Side-chain changes in a nanobody designed against ubiquitin-related modifier 1

The target was the ubiquitin-related modifier 1 homolog from Heterotrichida.

Target sequence: MIQVFVDFSGGLEDLFGRQKELQLNIEEMSLRQLVFHLKDKHLQMKPELFVTGDGLRPGIIVLVNDTDWELIGKDLYQVQGQDRISFISTLHGG

Starting nanobody, numbered sequentially along the chain: QVKLQESGGGLVQPGGSLRLSCASSVPISSFVRMGWYRQAPGKQRELVAGINSRGRTGYADSVKGRFTISRDDAKNTVFLQMNSLTTEDTAVYYCNALLRVGDEYYLYWGQGTQVTVSS

Predicted complex (target, then binder):
């Protein structure tokens, strides 16, 4: 079991019962597996706003310790103990 | 209002180098992270390098060892040093920044600068 911290912003927290942060004790898993773990165990409404097709809804920003998941293996990144994983739906500036 | 302005693009021969700059109208210490994306004709835009507020960097595999992202907080500028360029690096390069204000996140893009690697 590893301990990780998951936070939600930009309205995504509403899908998770207005929980902005979850502290999870989970088995070792990839980020793809974590996305579906969150969908299956913690998501409370409107699953199409979190996952579509076979993965996370396009347009959600995923940071692992403030680093974009695209730079560390995306779906295949192996989650580490004490990781902070942020799921962010953004508002465009300007 | 946040504005990002890229510069430093141009035409370069294979094996050459370019340094891109992204100047911000606000302190870059305000951003959760900044990054460089590129988009070649007919391809999807891809993230090539990122740097967060604590200076941690990351790179796409296609550019590791050749590109270096850095920041100068005093100049409100992020740089991308691109070495050993190949024709596959030809693209429009975009600066991007993620700003957090309270519980809201805002994504800003520059207008892009063209990099062309051709003999």

All structures and outcomes described here were computed predictions, and none was tested experimentally.

The first variant carried L107I in CDR3, and its predicted binding moved neither up nor down relative to the parent, the best design at that point. Leucine had rested against target I61, T90 and H92 and formed backbone hydrogen bonds with L91 and G93. Isoleucine kept only I61, so the contacts did not explain the tolerance. The starting design remained the parent.

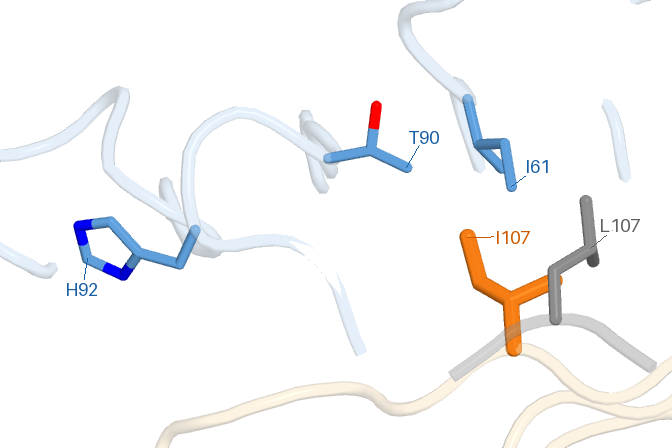
L107I beside target I61, T90 and H92, with the old side chain in gray, the new one in orange and target residues in blue. Dashes in these pictures mark polar contacts in a single prediction; the description keeps to bonds found in a majority of the models.

Bearing G50R in CDR2, the binder was predicted to bind less strongly. Glycine had only grazed target L71, whereas arginine formed a salt bridge with D68. Binder L107 lost target I61, however, suggesting that the added bulk disturbed the fit elsewhere.

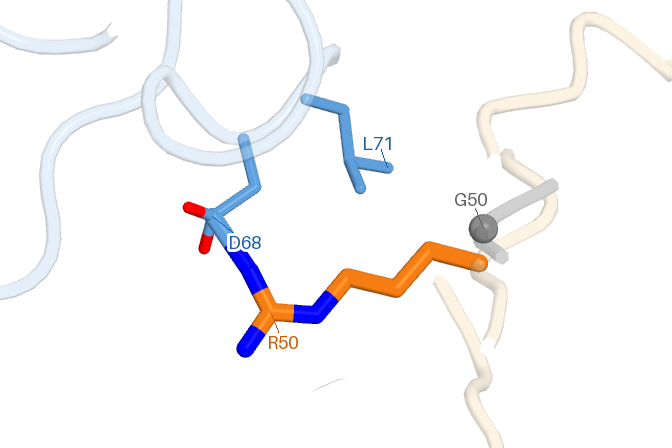
G50R with target D68 and L71.

Judged against the parent, N52V and R56N in CDR2 with Y105L in CDR3 conferred greatly diminished predicted binding. In the parent, N52 had met target D66, R56 had skimmed T67, and Y105 had lain against S9 and I88. The variant could not be placed reliably on the target, and no single change could be blamed.

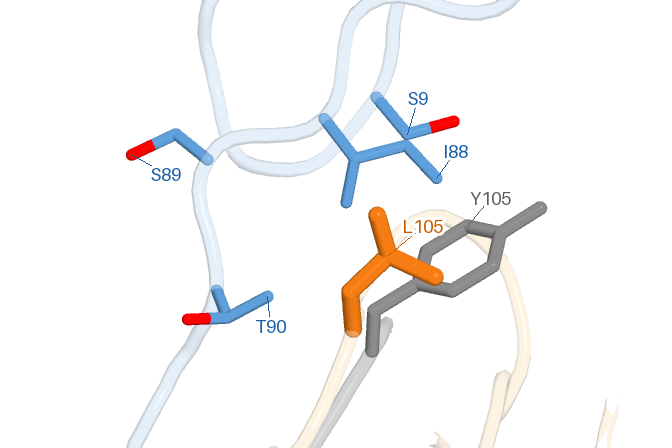
Y105L with target S9, I88, S89 and T90, the variant superposed on the parent's pose.

Once N52I, R56Q and Y105F were in the sequence, the expected affinity was lower. Isoleucine still met target D66, glutamine stayed peripheral, and phenylalanine preserved the contacts with target S9, I88 and L91. Lost polar groups may have mattered, but the contacts offered no clear cause.

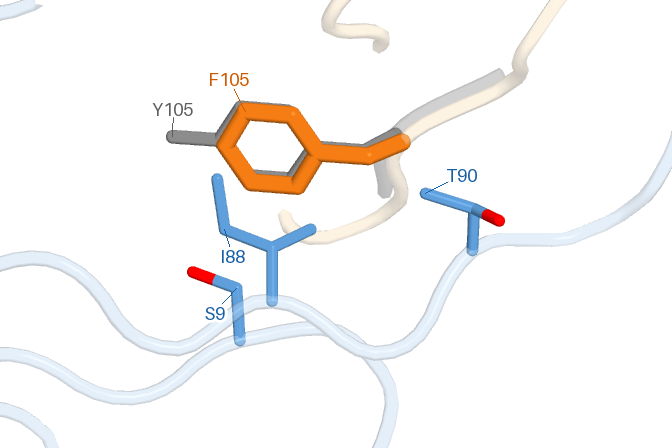
Y105F with target S9, I88 and T90.

Modelled binding moved downward after R33Q in CDR1. Arginine had formed a salt bridge with target D68, while glutamine lay against that residue and hydrogen-bonded to its backbone. A neutral amide apparently could not replace the charge pair.

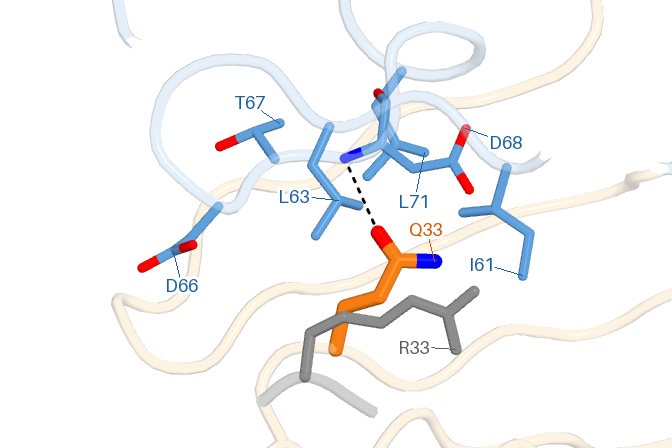
R33Q with target D66, T67, D68 and their neighbours.

With L107P, the binder was expected to hold the target less strongly. Proline kept target T90 but gave up I61, H92 and the backbone hydrogen bonds to L91 and G93. Its constrained ring and missing amide hydrogen probably suited backbone pairing poorly.

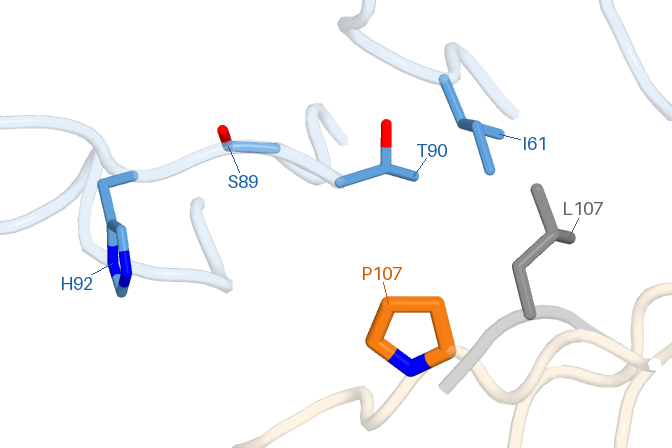
L107P with target I61, S89, T90 and H92.

Compared with the parent, N52R conferred no appreciable difference in predicted binding. Arginine kept the contact with target D66 and added a salt bridge to it, while binder L107 lost target I61. These effects may have cancelled, and asparagine was retained.

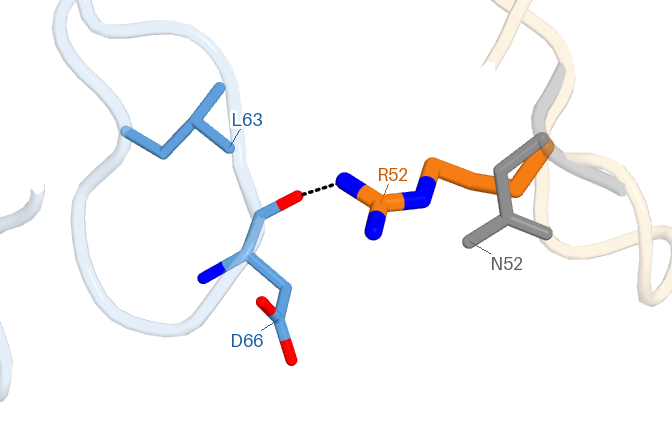
N52R with target L63 and D66, the parent superposed on the variant's pose.

With D103S in CDR3, computed affinity was essentially unchanged. Aspartate had formed a salt bridge with target K20, which serine only brushed. That ion pair thus seemed to contribute little, as is common when water competes for the charges.

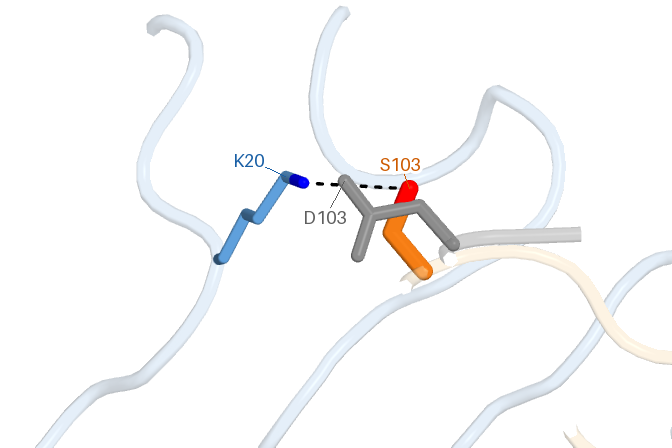
D103S with target K20.

According to the model, binding stayed about level after Y106F in CDR3. Tyrosine had leaned on target L91, whereas phenylalanine found no consistent partner, implying that this contact was dispensable.

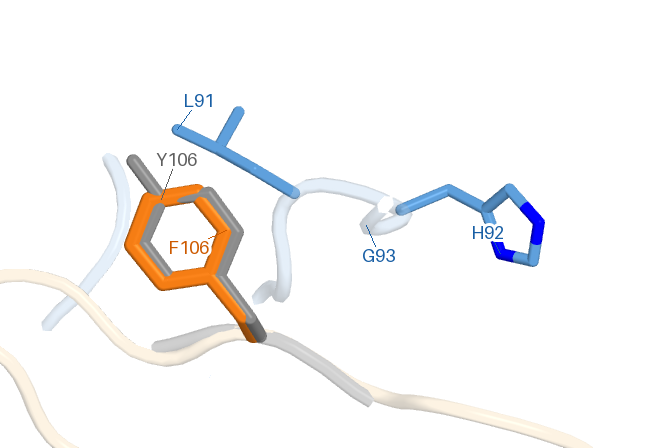
Y106F with target L91, H92 and G93.

Carrying Y59H in CDR2, the binder was predicted to bind with much the same strength. Both rings made only glancing contact with target L71, consistent with a position on the rim of the interface. The starting design was still the parent.

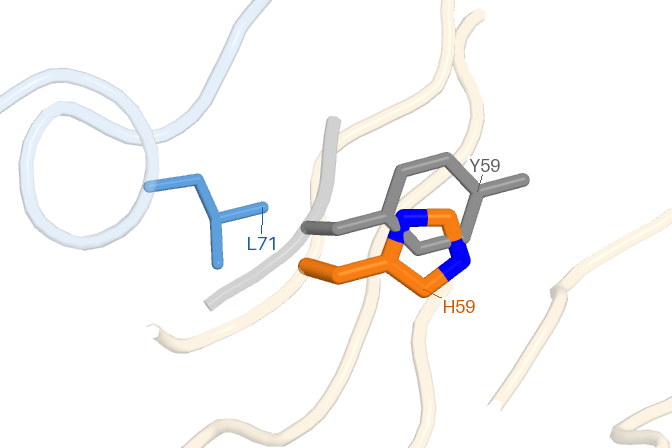
Y59H with target L71.

Set against the parent, G58A in CDR2 conferred improved predicted binding. Glycine had scarcely reached L71, in a target helix, whereas alanine settled against it. The methyl group plausibly filled a small hydrophobic gap, and this variant became the parent.

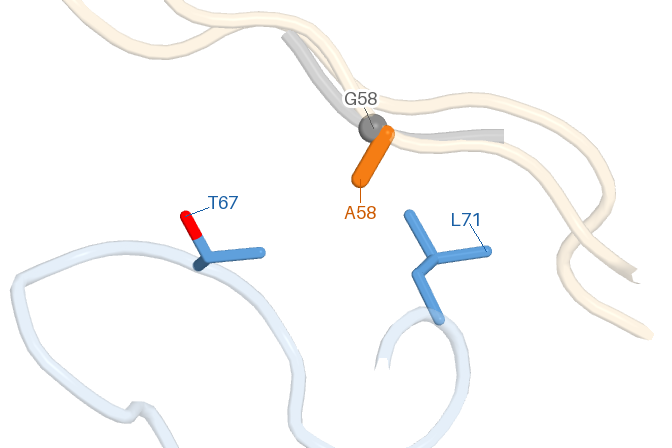
G58A with target T67 and L71.

Once A58Y was introduced, expected affinity was far lower. Tyrosine reached target T67 as well as L71, but binder framework residue L47 lost its contact with target D68. The space that accommodated a methyl group appeared too small for an aromatic ring, and alanine was kept.

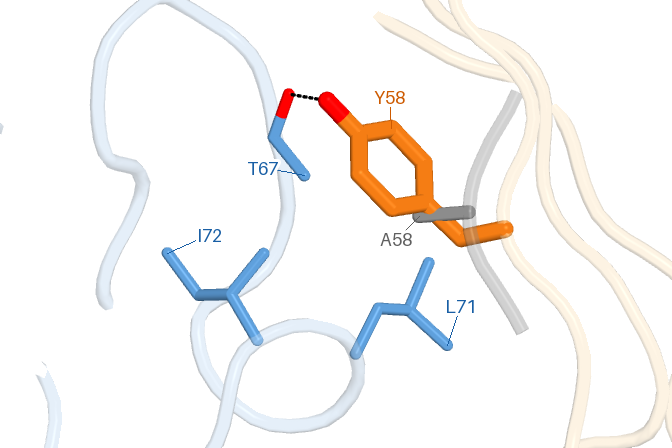
A58Y with target T67, L71 and I72.

Predicted binding fell below that of the parent after R33H. Histidine, shorter and mostly uncharged, lost the salt bridge and only skirted target D66, T67 and D68. Together with R33Q, this pointed to a need for both reach and positive charge.

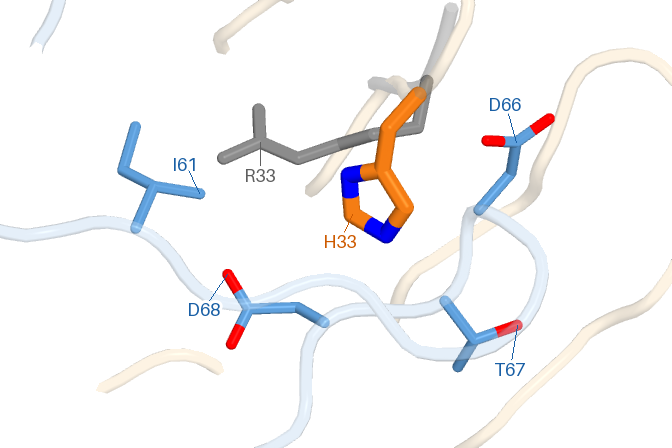
R33H with target I61, D66, T67 and D68.

Bearing R33Q, A58V and Y106W, the binder was modelled as binding far less strongly. In the parent, these positions had engaged target D68, L71, and L91 with G93, respectively. No dependable arrangement of the complex emerged. R33Q had been unfavorable alone, but its share of this loss could not be separated from the others.

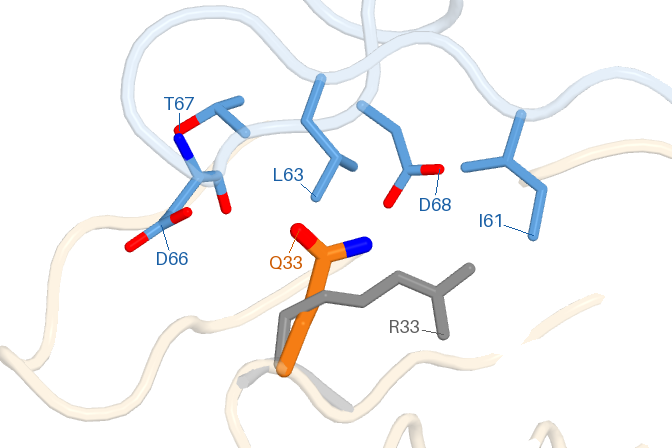
R33Q with target D66, T67, D68 and their neighbours, the variant superposed on the parent's pose.

Relative to the parent, L107E conferred stronger computed binding. Leucine in this parent had touched target I61 and T90. Glutamate kept T90 and made backbone hydrogen bonds with L91 and G93, although binder E104 came near the like-charged target E13. Given the neutral isoleucine and unfavorable proline, backbone geometry may have mattered more here than hydrophobicity. L107E was carried forward with G58A.

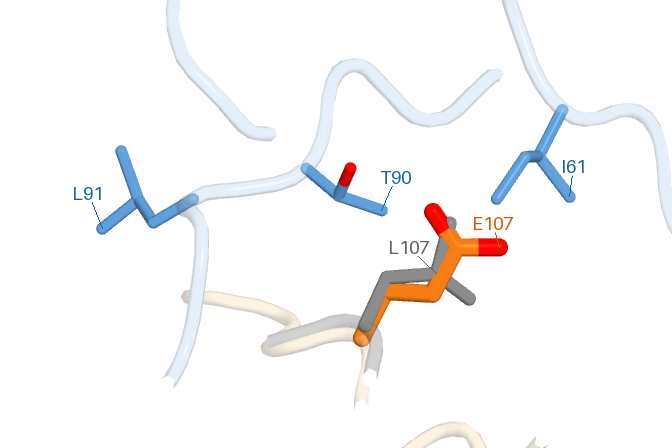
L107E with target I61, T90 and L91.

Once V32T in CDR1, T57A in CDR2 and L99R in CDR3 were present, predicted affinity was higher. Threonine lay against target D66 as valine had, perhaps offering the carboxylate a more polar neighbour. Binder positions 57 and 99 had no persistent target contact before or after, while binder R54 gained a hydrogen bond to the backbone of target N65. The benefit could not be assigned to one change, and all three entered the parent.

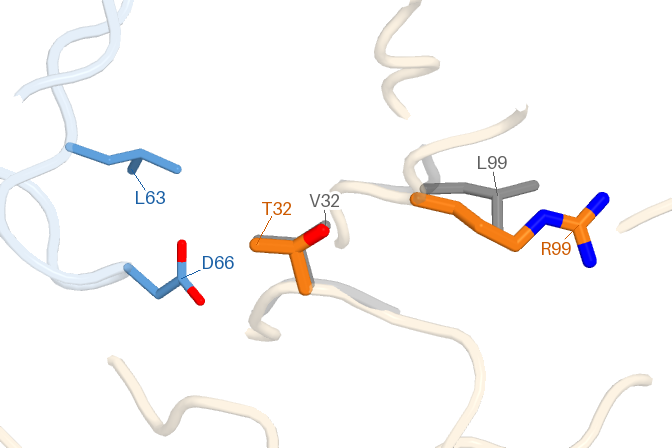
V32T and L99R with target L63 and D66.

In the model, binding moved downward after L98V in CDR3. Leucine had nestled against I61 and L63 on a target strand, whereas the shorter valine hardly reached I61 and T90. Binder T32 and N52 also lost target D66, and R54 lost its bond to target N65, suggesting that leucine helped seat the neighbouring loops. The change was not kept.

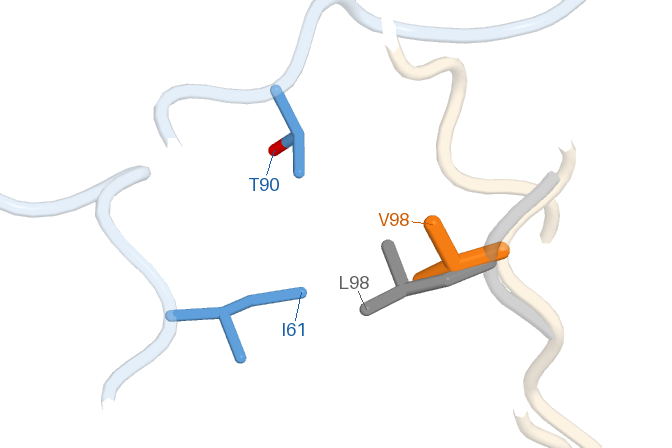
L98V with target I61 and T90, the parent superposed on the variant's pose.

The best design overall combined V32T, T57A, G58A, L99R and L107E. It was predicted to bind far better than the starting nanobody, and its interface was modelled with confidence.

Final sequence: QVKLQESGGGLVQPGGSLRLSCASSVPISSFTRMGWYRQAPGKQRELVAGINSRGRAAYADSVKGRFTISRDDAKNTVFLQMNSLTTEDTAVYYCNALRRVGDEYYEYWGQGTQVTVSS

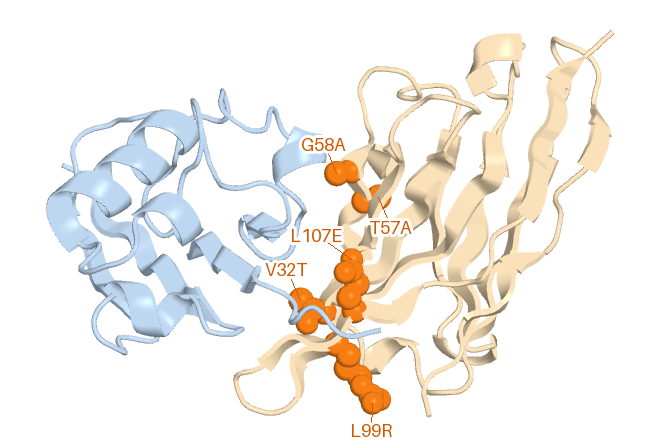
The whole final complex, with the target in pale blue, the binder in pale orange and side chains that differ from the start as orange spheres.

Taken together, the predictions favored a binder that met the target's acidic D66 and D68 loop with positive and polar side chains, and the adjacent hydrophobic surface with closely sized aliphatic ones. Arginine at binder position 33, paired with target D68, was preferred to glutamine or histidine, while binder T32, N52 and R54 surrounded target D66, the last through a salt bridge. Position 98 favored the reach of leucine toward target I61 and L63. Position 58 favored alanine against target L71, which binder L47 also covered.

Further along CDR3, the best design kept Y105 against target S9 and I88, although that position was never varied alone, and placed glutamate at 107 against target T90. The backbone hydrogen bonds of E107 did not persist in the final complex, so the basis of that preference remained uncertain. Binder positions 59, 103 and 106 tolerated the single changes tried. The predictions disfavored removing the charge at binder position 33, shortening the side chain at 98, placing proline at 107, and introducing bulky residues at 50 or 58, even when these added contacts.